The target was SdhE, an FAD assembly factor from Gammaproteobacteria. Its site was a largely helical surface, with a hydrophobic patch bordered by charged residues, a loop and the C-terminal tail.

Target sequence: MSADADAELRRLRWRCRRGMRELDQLLLRYLDRCWAAADDAERSVFLRLLDSEDDRLWRWFMGREAPQDAQLAGLVARVLDLPP

Starting minibinder, 93 residues: SPADKLRKKVQKIAEKAIKIAEKLLKRLEKIGDPKFEQDELNLAIFIMPFHYLYNKAAQAKTLEEVENVFRRLKNQLKYLAKFIKKVKKKIAQ

Co-folded model of the target and the binder:
Amino acid sequence: MSADADAELRRLRWRCRRGMRELDQLLLRYLDRCWAAADDAERSVFLRLLDSEDDRLWRWFMGREAPQDAQLAGLVARVLDLPP
Amino acid sequence: SPADKLRKKVQKIAEKAIKIAEKLLKRLEKIGDPKFEQDELNLAIFIMPFHYLYNKAAQAKTLEEVENVFRRLKNQLKYLAKFIKKVKKKIAQ
Repeated sequence: MSADADAELRRLRWRCRRGMRELDQLLLRYLDRCWAAADDAERSVFLRLLDSEDDRLWRWFMGREAPQDAQLAGLVARVLDLPP
Repeated sequence: SPADKLRKKVQKIAEKAIKIAEKLLKRLEKIGDPKFEQDELNLAIFIMPFHYLYNKAAQAKTLEEVENVFRRLKNQLKYLAKFIKKVKKKIAQ
């Protein structure tokens, strides 16, 4: 299982790299600290977050736009609440 | 209203935190020493939650919602203060 989990984490890290330094670090911070302990429901929400367009992610993290569903909105808030 | 008063307080504090973080970031950029590259990135990231909380306070409709934003702001302020202290010590070295 650890080889499959390692491959999954490598793919997820690659998806976290959007080319915007601040955004990349926020997403990677969640992945490094929360993914392993997250249940399937939260993991599914994070995957949907990663599928989102960069401009929308930026607006969500800046609070300029709310995500359309409460699960994404909650995850955005959780990512921003993580200690540095 | 009590919500309006707290909202304005939250927004003022968030703005001040952003300005403090931006001032330190500009200071590090002027120093230009590669040892501060990660600290510069961390400061830029620190600014994002304060923008977010500023806007959430503006959007909040009830006192309870604004109080929740303020609680989160206080947590972010603790993190920022600790980080600023660390960076200032590093500058003095």

Helix 2 of the binder ran from target R21, E22 and Q25, across L26, W58 and M62, to the loop at G63. Helix 3 met target L80, D81, P83 and P84. All structures and binding outcomes here came from computation, and none was measured. Each trial edited the template, meaning the best design so far, beginning with the starting minibinder.

## Trial 1: positions 37 and 55

E37W+N55I lowered predicted affinity. Binder position 37 only grazed target R21 in either form. I55 lay against target G63 and R64 but lacked the hydrogen bond from N55 to the M62 backbone, and binder Y52 and Q59 also lost their backbone bonds. The asparagine may have supported this whole polar network.

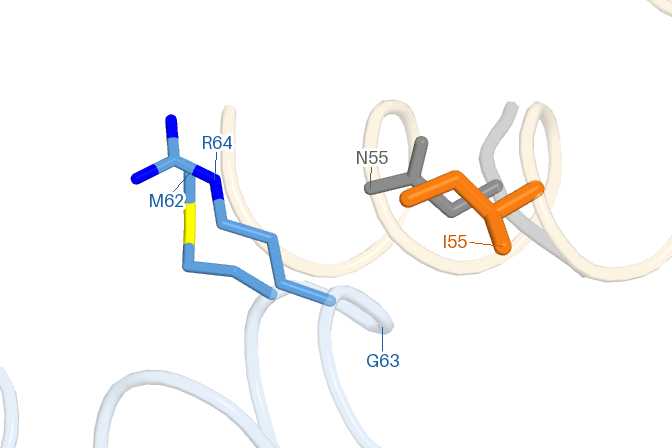
N55I beside target M62, G63 and R64, with the old side chain in gray, the new in orange and target residues in blue. Here and below, any dashes link polar atoms that lie close in one sampled model; only those that persist from model to model count as bonds in the text.

## Trial 2: positions 37 and 38

With E37F+Q38R, predicted binding was reduced. The old residues had brushed target R21 and Q25, and neither replacement made a lasting contact. Such marginal losses did little to explain the result.

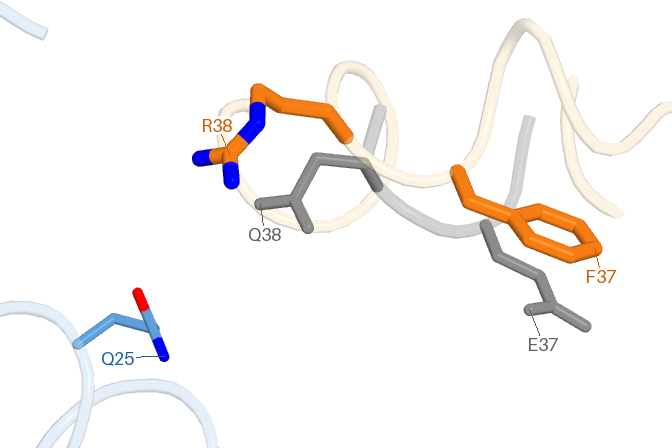
E37F+Q38R, shown with target Q25.

## Trial 3: positions 52 and 72

Y52I+R72Q was predicted to impair binding severely. Binder Y52 had rested against target F61, M62, G63 and L80, while binder R72 formed a salt bridge with D81. The variant could not be placed reliably on the target, so its contacts were unknown. Losing the ring, the charge or both could have been responsible.

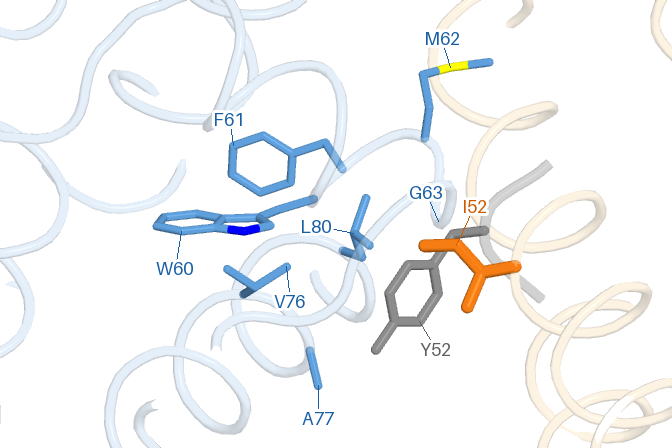
Y52I with target F61, M62, G63 and L80.

## Trial 4: positions 51 and 72

H51Y+R72Y made the modelled interaction much weaker. Y51 kept the histidine's contact with target M62, but Y72 scarcely reached target D81. A neutral ring cannot form a salt bridge, which made position 72 the likelier cause.

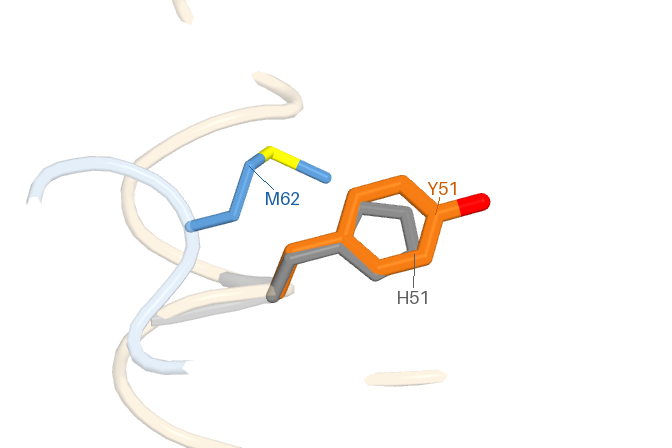
H51Y beside target M62.

## Trial 5: positions 45 and 72

After I45F+R72K, predicted affinity was far lower. K72 preserved the salt bridge to target D81. F45 kept target Q25 and L26 but exchanged E22 for R29 and P84, and binder L41 came away from Q25. The ring may have been too bulky, or lysine a poor substitute for arginine's broad, flat charged group.

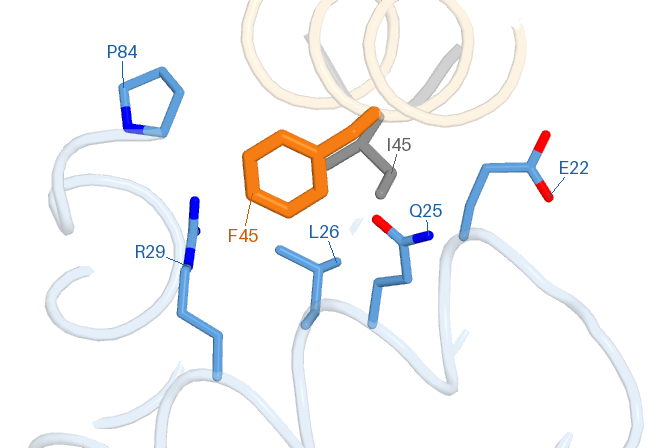
I45F among target E22, Q25, L26, R29 and P84.

## Trial 6: positions 46 and 48

F46Y+M48L was predicted to be harmful. Y46 still lay on target P84. L48 retained target L26, W58 and M62 but no longer touched E22, suggesting that the longer, flexible methionine spanned this patch better than branched leucine.

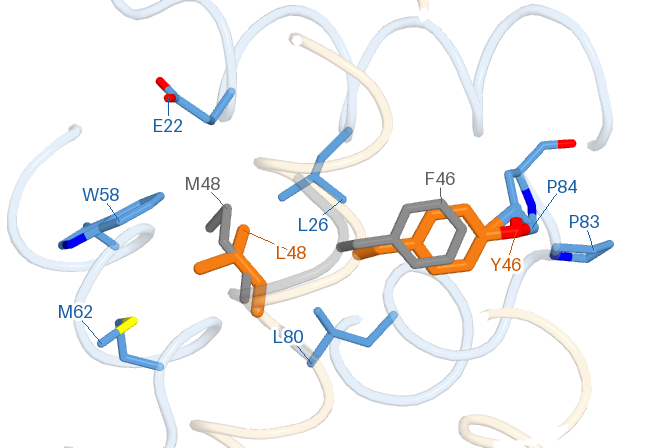
F46Y+M48L with target E22, L26, W58, M62 and P84.

## Trial 7: positions 46 and 52

F46Q+Y52P reduced predicted binding. Q46 stayed against target P84, whereas P52 kept only G63 of the tyrosine's partners and lost the backbone bond to target M62. Binder A44, N55 and Q59 also shed contacts. Proline lacks a backbone NH and can bend a helix, which may explain why the losses spread.

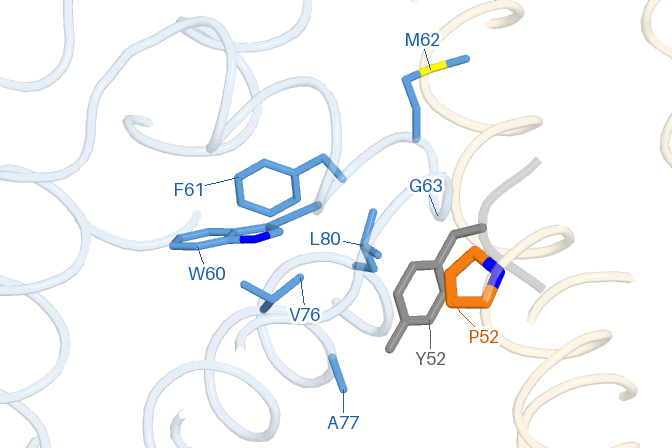
Y52P near target F61, M62, G63 and L80.

## Trial 8: positions 52 and 59

Y52F+Q59L left predicted binding essentially unchanged, and the starting design remained the template. F52 reproduced the tyrosine's contacts and added target A77, while L59 gave up the hydrogen bond to the target G63 backbone. The hydroxyl and that bond both seemed dispensable, although a gain could have masked a loss.

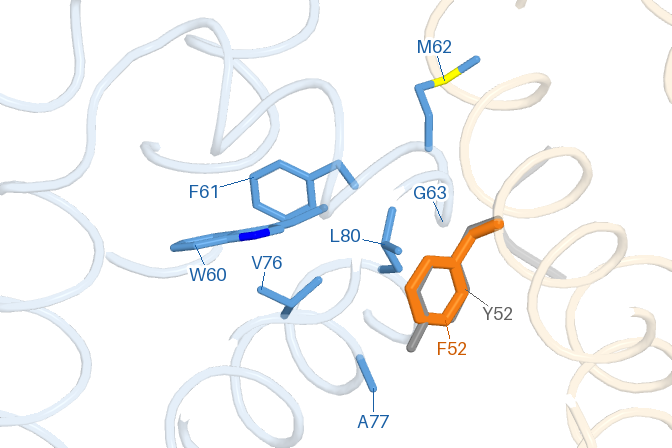
Y52F with target F61, M62, G63, A77 and L80.

## Trial 9: positions 41 and 79

L41F+Y79F sharply lowered predicted affinity. F41 still met target R21 and Q25, and F79 still met target P83 and P84. The contacts did not explain the drop, and the added bulk at 41 could not be separated from the missing hydroxyl at 79.

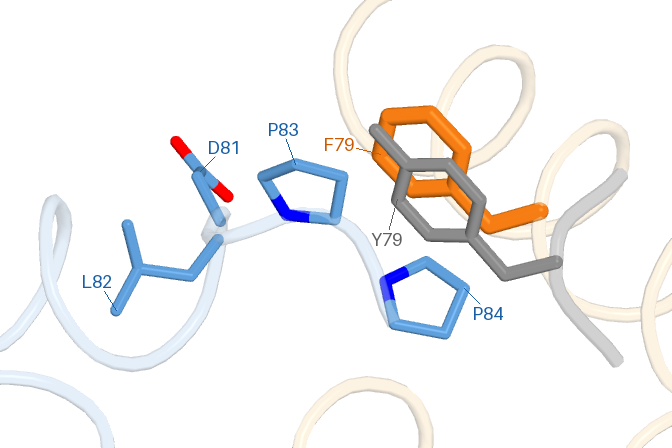
Y79F alongside target D81, L82, P83 and P84.

## Trial 10: positions 41 and 76

With L41I+Q76L, the modelled interaction got much weaker. L76 could not replace the glutamine's hydrogen bond to the target L80 backbone. I41 kept target R21 and Q25, but nearby binder I45 lost target E22. The missing bond, or a shift caused by isoleucine branching closer to the backbone, might have contributed.

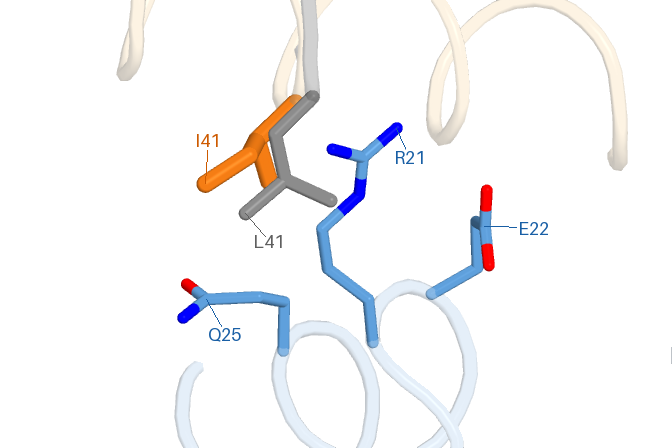
L41I beside target R21, E22 and Q25.

## Trial 11: positions 52 and 59

Y52H+Q59K was predicted to improve binding, and this design became the template. H52 kept the tyrosine's contacts and added hydrogen bonds to the backbone of target W60 and F61. K59 maintained the bond to target G63, and binder R72 gained packing against target A77 and D81. Histidine plausibly suited this spot by combining a flat ring with nitrogens able to engage exposed backbone, though its effect was not isolated.

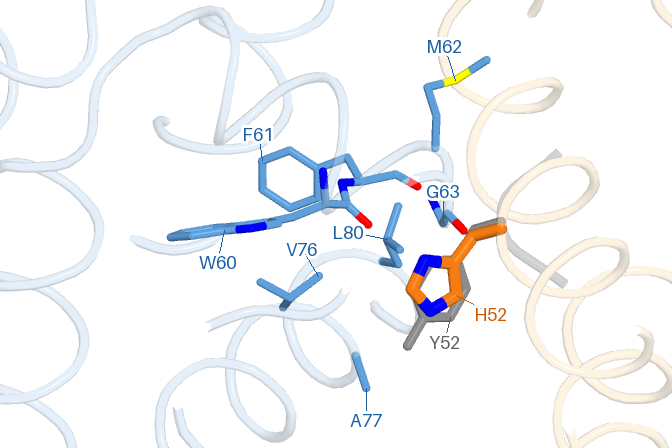
Y52H among target W60, F61, M62, G63 and L80.

## Trial 12: positions 55 and 72

N55V+R72A greatly reduced predicted binding relative to the new template. V55 lost the bond to target M62, and A72 reached neither A77 nor D81 on the target. Binder H52 and Q76 each lost a backbone bond too. New packing of binder N42 on target P84 and binder M48 on target L80 apparently could not offset these losses.

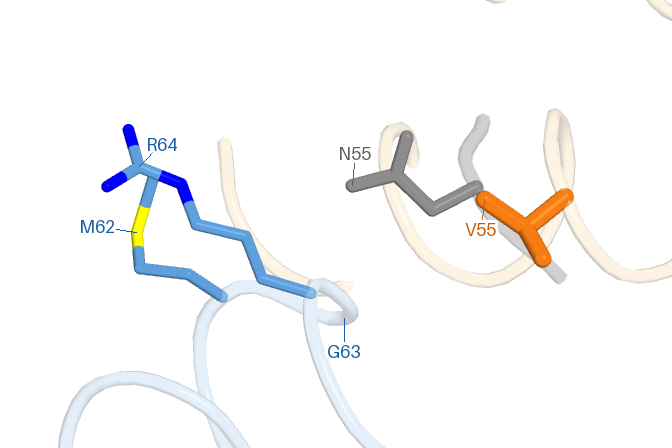
N55V next to target M62, G63 and R64.

## Trial 13: positions 55 and 59

N55D+K59F was predicted to be very harmful. The hydrogen bonds from these positions to target M62 and G63 disappeared, as did those from binder H52 to target W60 and F61. Neither charged aspartate nor phenylalanine has a side-chain donor for a backbone carbonyl, a likely reason the network came apart.

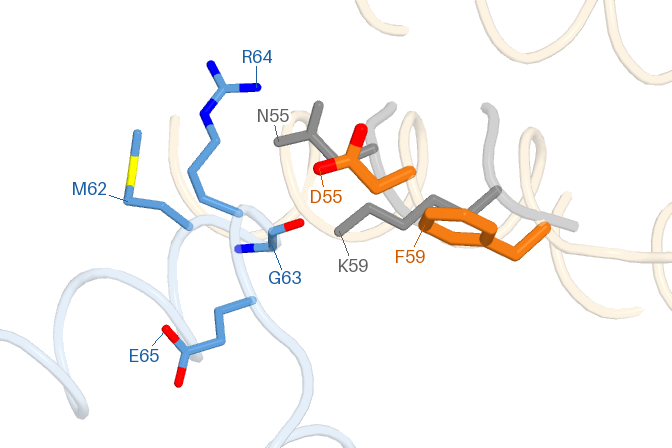
N55D+K59F with target M62, G63, R64 and E65.

## Trial 14: positions 38 and 51

Q38H+H51L weakened the modelled interaction. H38 lost a faint contact with target Q25. L51 still touched target M62, but binder M48 lost its packing there and H52 its backbone bond. A disturbed fit around M62 may have outweighed a new bond from binder K59 to the target R64 backbone.

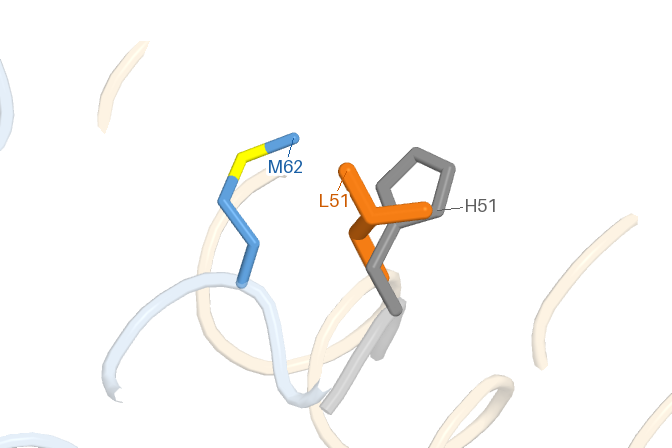
H51L beside target M62.

## Trial 15: positions 44 and 76

With A44R+Q76N, predicted affinity was higher, and both edits entered the template. Where alanine had simply touched target E22, R44 formed a salt bridge, despite the like charge of target R21 nearby. The shorter N76 bonded to target D81 in place of the L80 backbone. Either new pairing with an acidic residue could have helped.

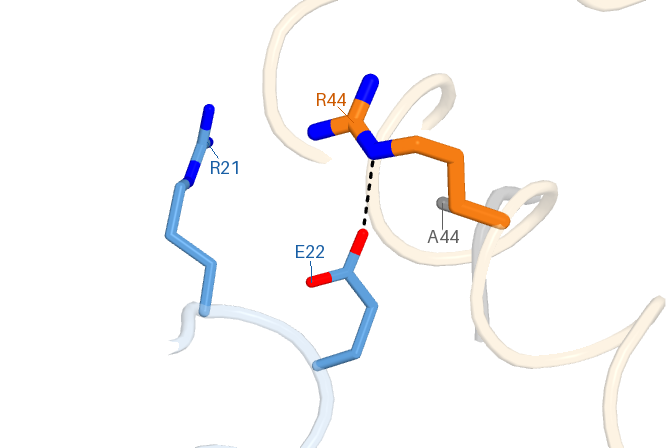
A44R with target R21 and E22.

## Trial 16: positions 41 and 44

L41A+R44K was predicted to impair binding strongly. Leucine had covered target R21, E22 and Q25, whereas A41 only skimmed R21 and Q25. K44 touched target E22 without a salt bridge, and binder Q38 and N42 lost hydrogen bonds to target Q25. Removing the leucine's bulk may have loosened this end of the interface.

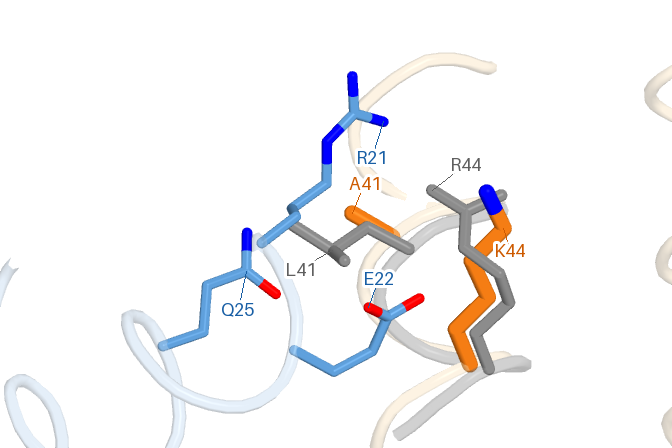
L41A+R44K near target R21, E22 and Q25.

## Trial 17: positions 14 and 49

A14S+P49T improved predicted binding and was carried into the template. Binder position 14, in helix 1, had no lasting target contact before or after. P49 had rested on target L80, while T49 only grazed L80 and D81. Elsewhere, binder N42 gained a hydrogen bond to target R29 and packing on P84, and binder M48 left target L26. Binder R44 traded its salt bridge with target E22 for packing and no longer sat close to R21. Replacing a mid-helix proline may have let helix 2 settle differently, but a role for S14 was not excluded.

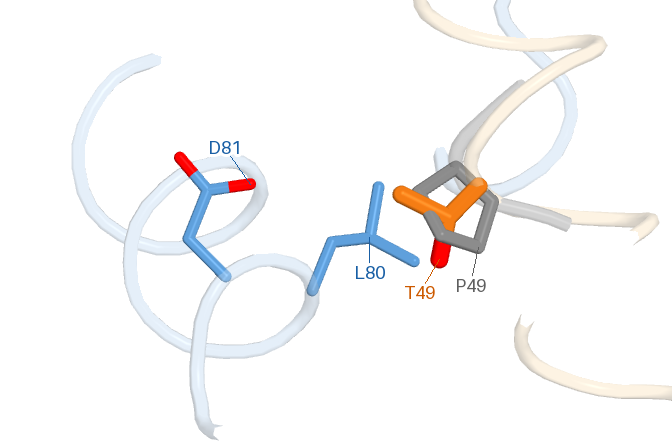
P49T beside target L80 and D81.

## The resulting design

The best design overall came from trial 17 and carried A14S+A44R+P49T+Y52H+Q59K+Q76N. Its predicted binding was far better than at the start, and its interface was modelled with confidence.

Final sequence: SPADKLRKKVQKISEKAIKIAEKLLKRLEKIGDPKFEQDELNLRIFIMTFHHLYNKAAKAKTLEEVENVFRRLKNNLKYLAKFIKKVKKKIAQ

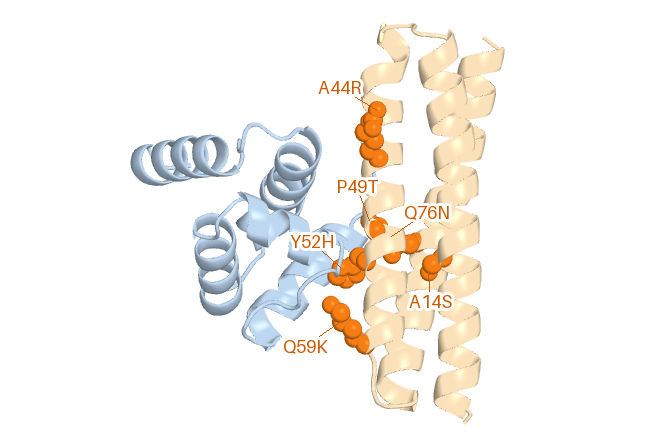
The final complex, with the target in pale blue, the binder in pale orange and side chains that differ from the start as orange spheres.

## What the predictions favored

Because edits came in pairs, preferences at single positions remained inferences. Along the target backbone from W60 to R64, the predictions favored hydrogen-bond donors on the binder: H52, N55 and K59. Phenylalanine at 52 with leucine at 59 was tolerated, but every design that replaced N55 had lower predicted affinity. Beside target D81 they favored binder R72 and a small amide at 76. All replacements of R72, even lysine, accompanied large predicted losses.

Across target E22, Q25 and the hydrophobic patch, the favored binder residues were the nonaromatic, hydrophobic L41, I45 and M48, flanked by R44 and H51. The R44 salt bridge did not appear essential. Binder N42 bonded to target R29, the rings of binder F46, Y79 and F83 covered the target's terminal prolines, and threonine seemed preferable to proline at 49.

The predictions argued for avoiding isoleucine or proline at 52, side chains without a donor at 55 or 76, and changes of shape at 41, 45, 48 or 51. Even conservative swaps that kept the same target neighbors could come with much weaker modelled binding.